Student: Which surface of the target does this nanobody cover? The target is an OmpA-like domain-containing protein from Chryseobacterium.

Target sequence: MKVKDTFSLPDVNFIGGRHVWLPSGNSNLLRLLKILKENPSLEVELQGHICCDYDNFDGEDADLGTFNLSWTRANAIKEFLLKQGIESTRIKVSGLGHLNPVIYPEITESDRMKNRRVELVLLNK

Starting nanobody: QVQLQESGGGLVQAGGSLRLSCATSTHLSDNYIVAWFRQAPGKEREFVAVLLLRNGNTDYANSVKNRFTISRDNAKNTVYLQMNSLKPEDTAVYYCAAGNIQSDPPFYRDSFNWGQGTQVTVSS

This is the structural model for those sequences.
């Protein structure tokens, strides 16, 4: 039995153009880590997102020079979890570019910050 | 490996319309996007439109918004690009591409499966 509910990681938002999350997200990432450690069979998908109307499917990652910023955001969180001992096979990563905004149109920088996010999907029950 | 084949390109007067087709060799799962890119002579390949198969969401480059529409026909394993109000600056080779949103992508820009392209020429 699998659960496909999608929800945002609260307060895990990113600097524009980068896969670096803001410090306000640290506590919720540690909460996710605790949940994964306490539920060893749990598998998740991290879904990365970008803001803004880019002229590309996805944005450029300013640190890497690749056009997969939504993916690199989700991967940054995966790499954090791996370093904390979570098995790689429990974490899938996807990049959705700007295809699934939580706020549209984006009028303020606050709106754009909300779209610069990673969301979590539970893959198993 | 999925194979992609574009068709429907040609010569058209400015203000006219064309519909491009991208046939896929197999049914693409919900983990795919299908996109159109274009490349004019002397320019880099640029994004045109994208369709997320998981939920049907689309997006477009600003230069083509409200003129181009991407859609699909699951029964025929085909994605379309309807191009209306064409301008000479739309002249390019148009490529369809498919990418898996869950792939561990390389840091290189060649993560998609690409078609061979179809020429669109818009005369003034």
């Amino acid at each position: 039995m699998k659960v496909k509910d999608t929800f945002s990681l609260p307060d895990v938002n990113f600097i524009g153009g980068r896969h670096v999350w803001l410090p306000s997200g640290n506590s919720n990432l540690l909460r996710l880590l605790k949940i994964l450690k306490e539920n060893p069979s749990l598998e998740v998908e991290l879904q990365g997102h970008i803001c803004c109307d880019y002229d590309n499917f996805d944005g450029e990652d300013a640190d890497l020079g690749t056009f997969n910023l939504s993916w690199t955001r989700a991967n940054a969180i995966k790499e954090f979890l791996l370093k904390q001992g979570i098995e790689s096979t429990r974490i899938k990563v996807s990049g959705l570019g700007h295809l699934n905004p939580v706020i549209y149109p984006e009028i303020t920088e606050s709106d754009r910050m909300k779209n610069r996010r990673v969301e979590l999907v539970l893959l198993n029950k | 490996q999925v194979q992609l084949q574009e068709s429907g390109g040609g010569l058209v007067q400015a203000g006219g319309s064309l519909r491009l087709s991208c046939a896929t060799s197999t049914h693409l799962s919900d983990n795919y996007i299908v996109a159109w890119f274009r490349q004019a002579p002397g320019k880099e390949r640029e994004f045109v439109a994208v369709l997320l198969l998981r939920n049907g969401n689309t997006d477009y480059a600003n230069s083509v918004k409200n003129r181009f529409t991407i859609s699909r026909d699951n029964a025929k394993n085909t994605v379309y690009l309807q191009m209306n109000s064409l301008k000479p600056e739309d002249t390019a080779v148009y490529y369809c591409a498919a990418g898996n949103i869950q792939s561990d992508p390389p840091f290189y820009r060649d993560s998609f499966n690409w078609g061979q392209g179809t020429q669109v020429t818009v005369s003034s």

Tutor: It covers the target's strand residues E45, S94 and G95, W71 on a helix, and loop residues including F57, H98, L99 and N100, mainly using its CDR2 and CDR3 loops. All structures and binding changes here are computed predictions, not observations. Numbering is sequential along each chain, with no antibody scheme.

Student: Binder I101 rests on target S94 and pairs backbones with G95, while binder F107 lies against target T66. Does I101F with F107L make a better binder?

Tutor: No, it is predicted to be far poorer, with no reliable placement on the target. A ring at 101 might crowd the backbone pairing, but either substitution could be responsible.

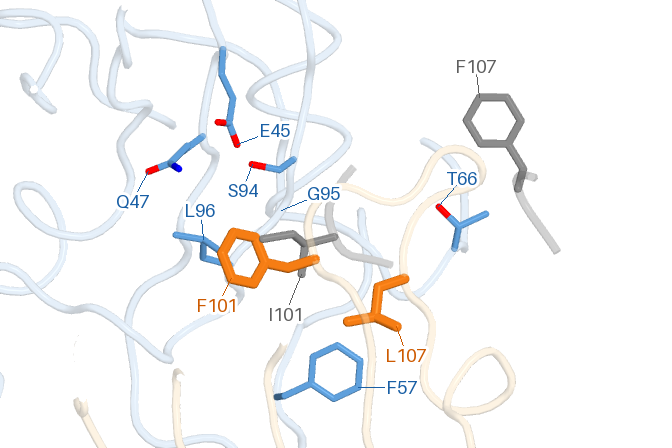
I101F and F107L near target T66, S94 and G95, with old side chains gray, new ones orange and target residues blue. Each close-up shows one of several predicted models, with close polar atoms joined by dashes; the text follows the consensus of the predictions, so the two can differ.

Student: Binder L52 sits against target L99, which binder T58 only grazes. Before I order L52Y with T58K, does the pair hurt binding?

Tutor: Yes, predicted binding suffers badly, and no clear pose emerges. Tyrosine may be too bulky for leucine's place, though this design cannot separate the substitutions.

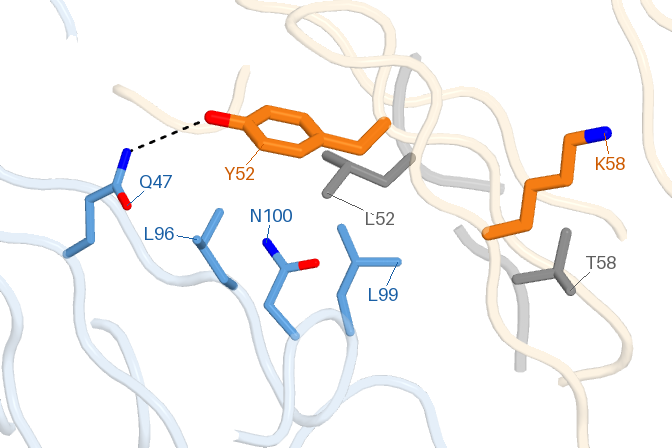
L52Y and T58K near target L96, L99 and N100.

Student: Does I101T alone, at the contact with target S94 and G95, weaken the interaction?

Tutor: Yes, the modelled interaction weakens and the pose is uncertain. Threonine keeps isoleucine's branched shape but offers less nonpolar surface, which may matter in this sequence.

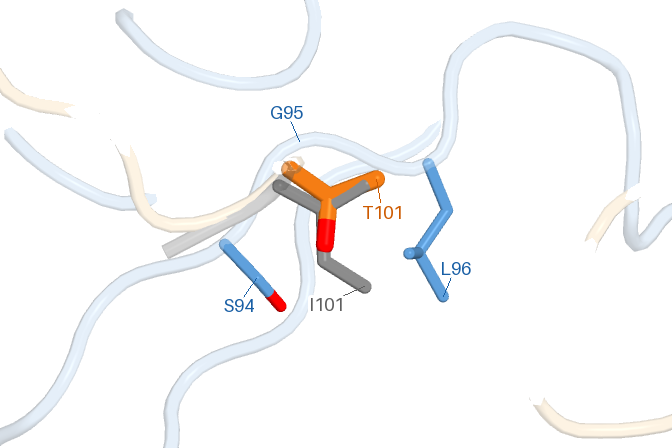
I101T beside target S94, G95 and L96.

Student: Binder V50 touches target F57 and L99, and binder P105 brushes target N68. Is the design with V50I and P105R a better binder?

Tutor: Yes, it is predicted to be better, and it becomes the parent sequence that further substitutions build on. Both positions keep their partners, and binder D104 gains a backbone hydrogen bond to target N68. Isoleucine may fill the hydrophobic patch more fully, or losing proline may let CDR3 adjust.

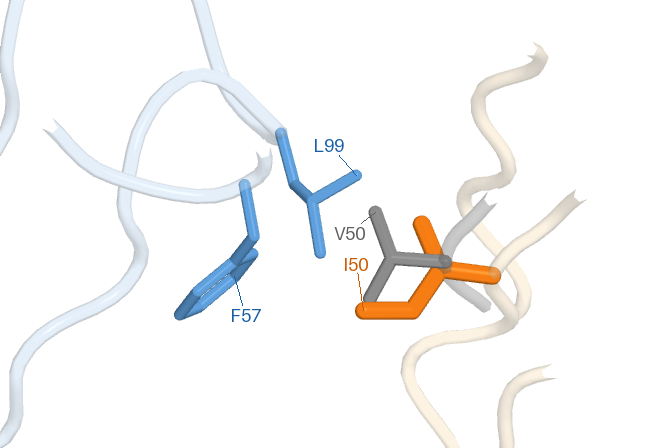
V50I beside target F57 and L99.

Student: Besides that bond, binder D104 leans on target W71. Would D104P hurt binding?

Tutor: No, it is expected to help, and it joins the parent sequence. P104 keeps both contacts, binder Q102 hydrogen-bonds to target E45, and binder Y108 meets target F67. Proline plausibly steadies the loop while offering tryptophan a nonpolar ring.

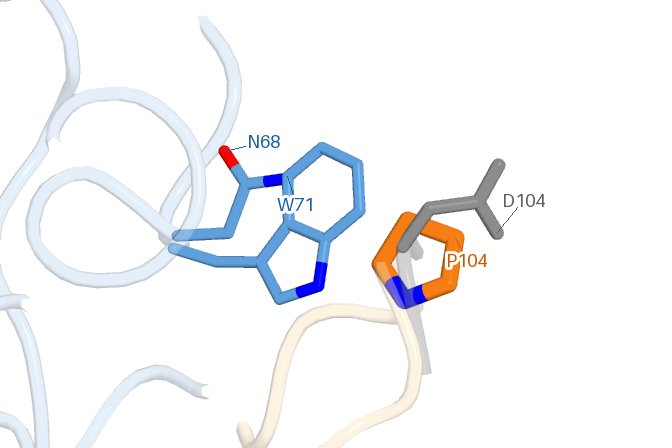
D104P beside target N68 and W71.

Student: Binder L52 now skims target L96 and L99, while binder N57 hydrogen-bonds to target N100 and the L99 backbone. Do L52V and N57R weaken the interaction?

Tutor: Yes, greatly, in the prediction, leaving no trustworthy pose. Arginine may be too long to reproduce asparagine's bonds, and valine too short to reach the target.

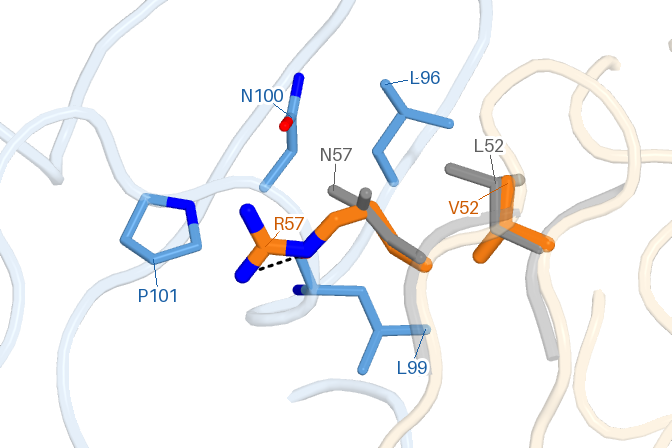
N57R and L52V near target L96, L99 and N100.

Student: Binder I101 currently contacts target S94, G95 and L96. Does I101M bind better than the parent sequence?

Tutor: No, its computed binding is much poorer, and its placement is unresolved. Flexible, unbranched methionine may support the backbone pairing less well than a side chain branched near the backbone.

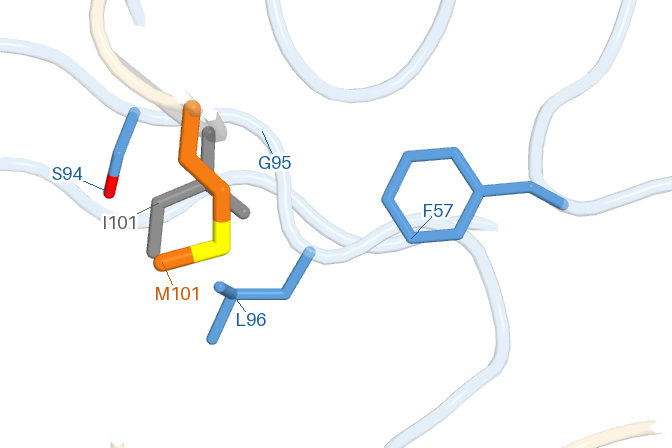
I101M near target S94, G95 and L96.

Student: Binder P104 lies on target W71, with a backbone bond to N68. If I order P104Y, does binding suffer?

Tutor: Yes, predicted binding suffers severely. The nanobody adopts a different pose, with Y104 against target V20 and P23 and hydrogen-bonded to the W21 backbone. The original site probably accommodates the large ring poorly, and new contacts need not mean improvement.

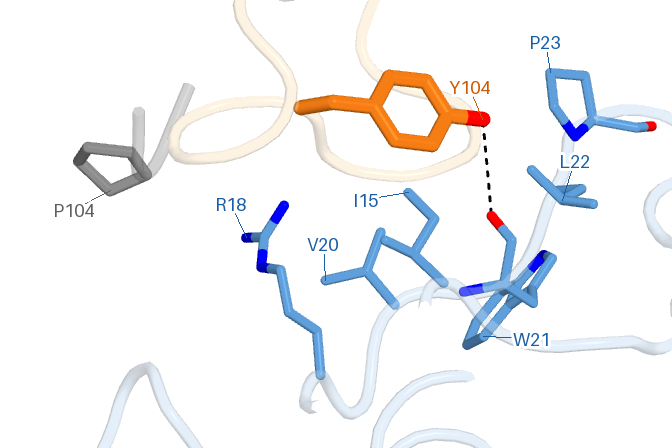
P104Y near target V20, W21 and P23, with the old binder laid onto the new pose.

Student: Does the smaller P104V, at that same contact with target N68 and W71, weaken the interaction?

Tutor: Yes, the modelled interaction is far weaker, without a dependable pose. Valine is also compact and nonpolar, so proline's backbone constraint is probably what counts.

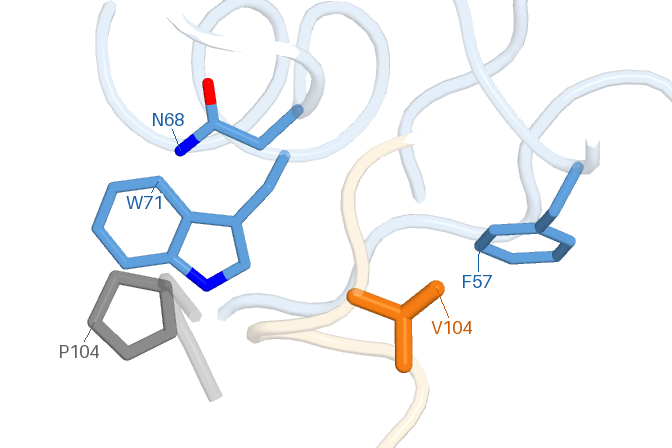
P104V laid onto the earlier design's pose, near target N68 and W71.

Student: Binder N57 bonds to target L99 and N100, and binder P104 meets target N68 and W71. Is N57G with P104H an improvement?

Tutor: No, it is predicted to bind far worse and cannot be placed with confidence. Losing asparagine's hydrogen bonds and proline's rigidity could both contribute.

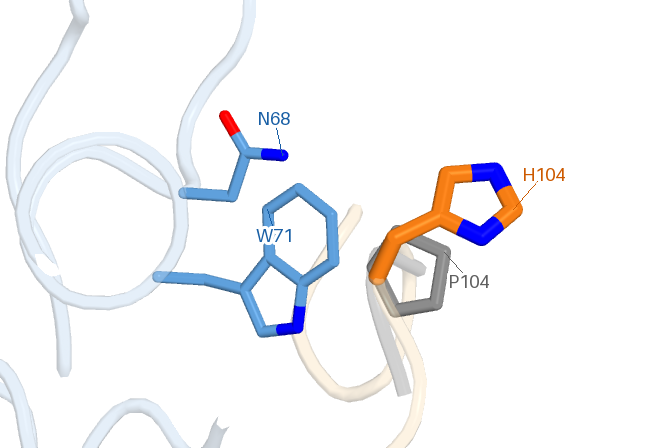
P104H beside target N68 and W71.

Student: Binder T58 and S103 make only glancing contact with target L99 and W71, respectively. Would T58K with S103I hurt binding?

Tutor: No, the pair is essentially neutral in the prediction, and the parent sequence stays. Both contacts remain marginal. Hydrogen bonds to target N100 and S94 appear elsewhere, perhaps offsetting a lost bond to W71 and lost packing on F67. This suggests L52Y was the trouble in the earlier pairing with T58K.

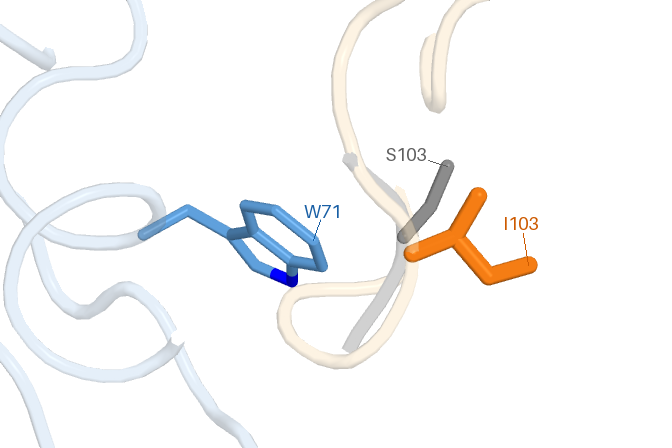
S103I beside target W71.

Student: Binder Q102 hydrogen-bonds to target E45, rests on S94 and makes a backbone bond to W71. Does Q102K weaken the interaction when combined with N57H, at the contact with target L99 and N100?

Tutor: Yes, the computed interaction weakens sharply, and no convincing pose remains. Lysine might seem suited to glutamate, but the geometry of one or both amide side chains may matter more than charge.

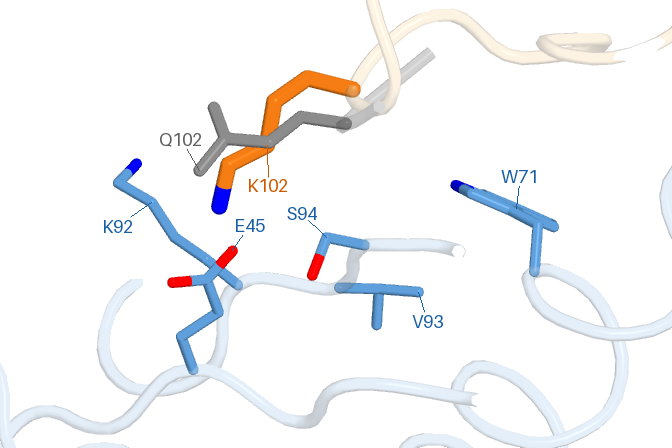
Q102K laid onto the earlier design's pose, near target E45, W71 and S94.

Student: Binder D110 has no lasting contact with the target. Is the D110S version a better binder?

Tutor: Yes, it is predicted to be far better, and it becomes the parent sequence. S110 has no stable contact either. Binder F47, N55 and S103 gain contacts with target F57, N100 and W71, respectively, while binder I33, Q102 and P106 give up others. The effect seems indirect, and the contacts do not explain its size.

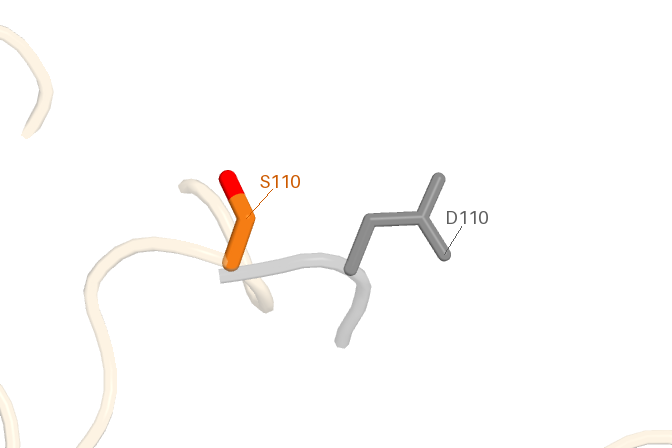
D110S, with the old binder laid onto the new pose and no target residue close enough to draw.

Student: Binder L52 rests on target L99, and binder Q102 engages target E45 and S94. Before I order L52M with Q102I, does the pair hurt?

Tutor: Yes, expected binding falls steeply. M52 reaches target F57, L96 and L99, but I102 only brushes W71, V93 and S94. Isoleucine's side chain cannot hydrogen-bond to E45, which may outweigh the wider packing, although methionine could also be at fault.

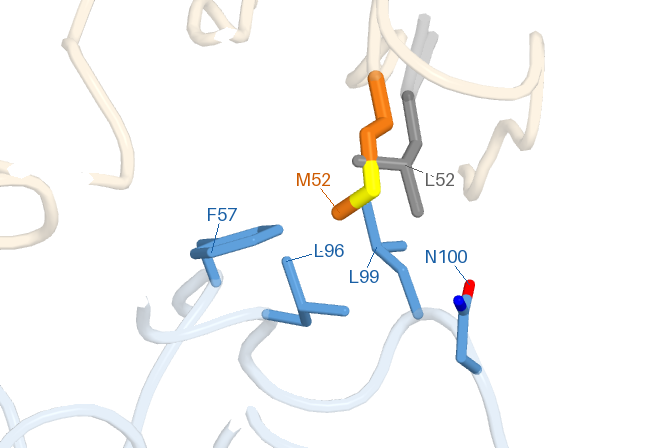
L52M near target F57, L96 and L99.

Student: Does L52S alone, replacing the leucine against target L99, weaken the interaction?

Tutor: Yes, it is predicted to weaken greatly, with no settled pose. Small, polar serine probably cannot replace the hydrophobic contact between the leucines.

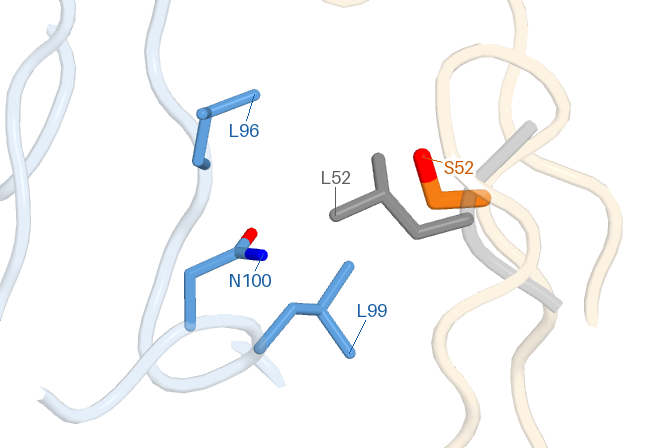
L52S near target L96, L99 and N100.

Student: Binder D30 has no steady partner, and binder I101 touches target S94, G95 and L96. Does D30Y with I101T improve on the parent sequence?

Tutor: Yes, predicted binding is better, and both are carried forward. Y30 grazes target V3 and E45. T101 keeps the G95 pairing and L96 contact, while binder R54 now hydrogen-bonds to target S94 and lies against L96, perhaps using room that threonine frees. Since I101T alone was unfavorable earlier, the gain may depend on D30Y or the intervening substitutions.

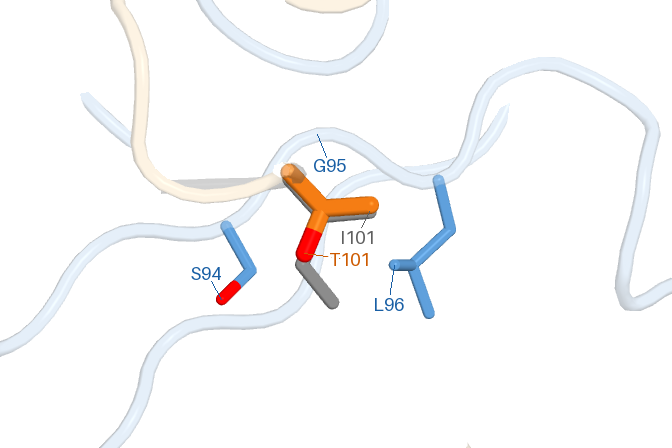
I101T beside target S94, G95 and L96.

Student: Binder N57 still bonds to target N100 and the L99 backbone. Would N57G by itself hurt binding?

Tutor: Yes, modelled binding suffers, so N57 stays. G57 scarcely reaches L99, and binder R54 trades target S94 and L96 for Q47. Binder L52 picks up L96, apparently too little to repay the lost hydrogen bonds.

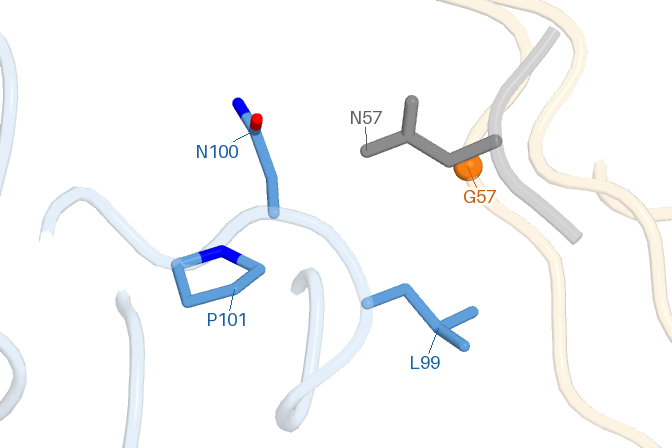
N57G near target L99, N100 and P101.

Student: Which design comes out best overall?

Tutor: The one carrying D30Y, V50I, I101T, D104P, P105R and D110S. It is predicted to bind far better than the starting nanobody, with a confidently modelled interface.

Its sequence: QVQLQESGGGLVQAGGSLRLSCATSTHLSYNYIVAWFRQAPGKEREFVAILLLRNGNTDYANSVKNRFTISRDNAKNTVYLQMNSLKPEDTAVYYCAAGNTQSPRPFYRSSFNWGQGTQVTVSS

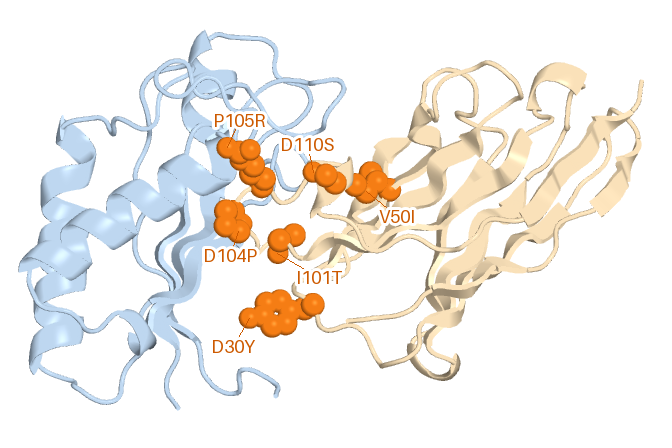
The final complex, with the target pale blue, the binder pale orange and side chains that differ from the start as orange spheres.

Student: So what does this target want from a binder?

Tutor: The predictions favor hydrophobic cover over target F57 and L99, supplied by binder F47, I50, L52 and F107. Around it they favor polar partners: binder R54 in a salt bridge with target E45, binder N55 and N57 bonded to target N100, and binder D59 to target H98.

In CDR3, they favor isoleucine or, in a suitable background, threonine at 101, pairing backbones with target G95. They also favor glutamine at 102 against target S94, proline at 104 against target W71, and tyrosine at 108 against target F67. Away from the contacts, serine is preferred to aspartate at 110.

They argue against serine at 52, glycine at 57, methionine at 101, and valine or tyrosine at 104. Every design replacing binder L52, N57, Q102 or F107 is predicted to bind worse, though the evidence for Q102 and F107 comes only from paired substitutions.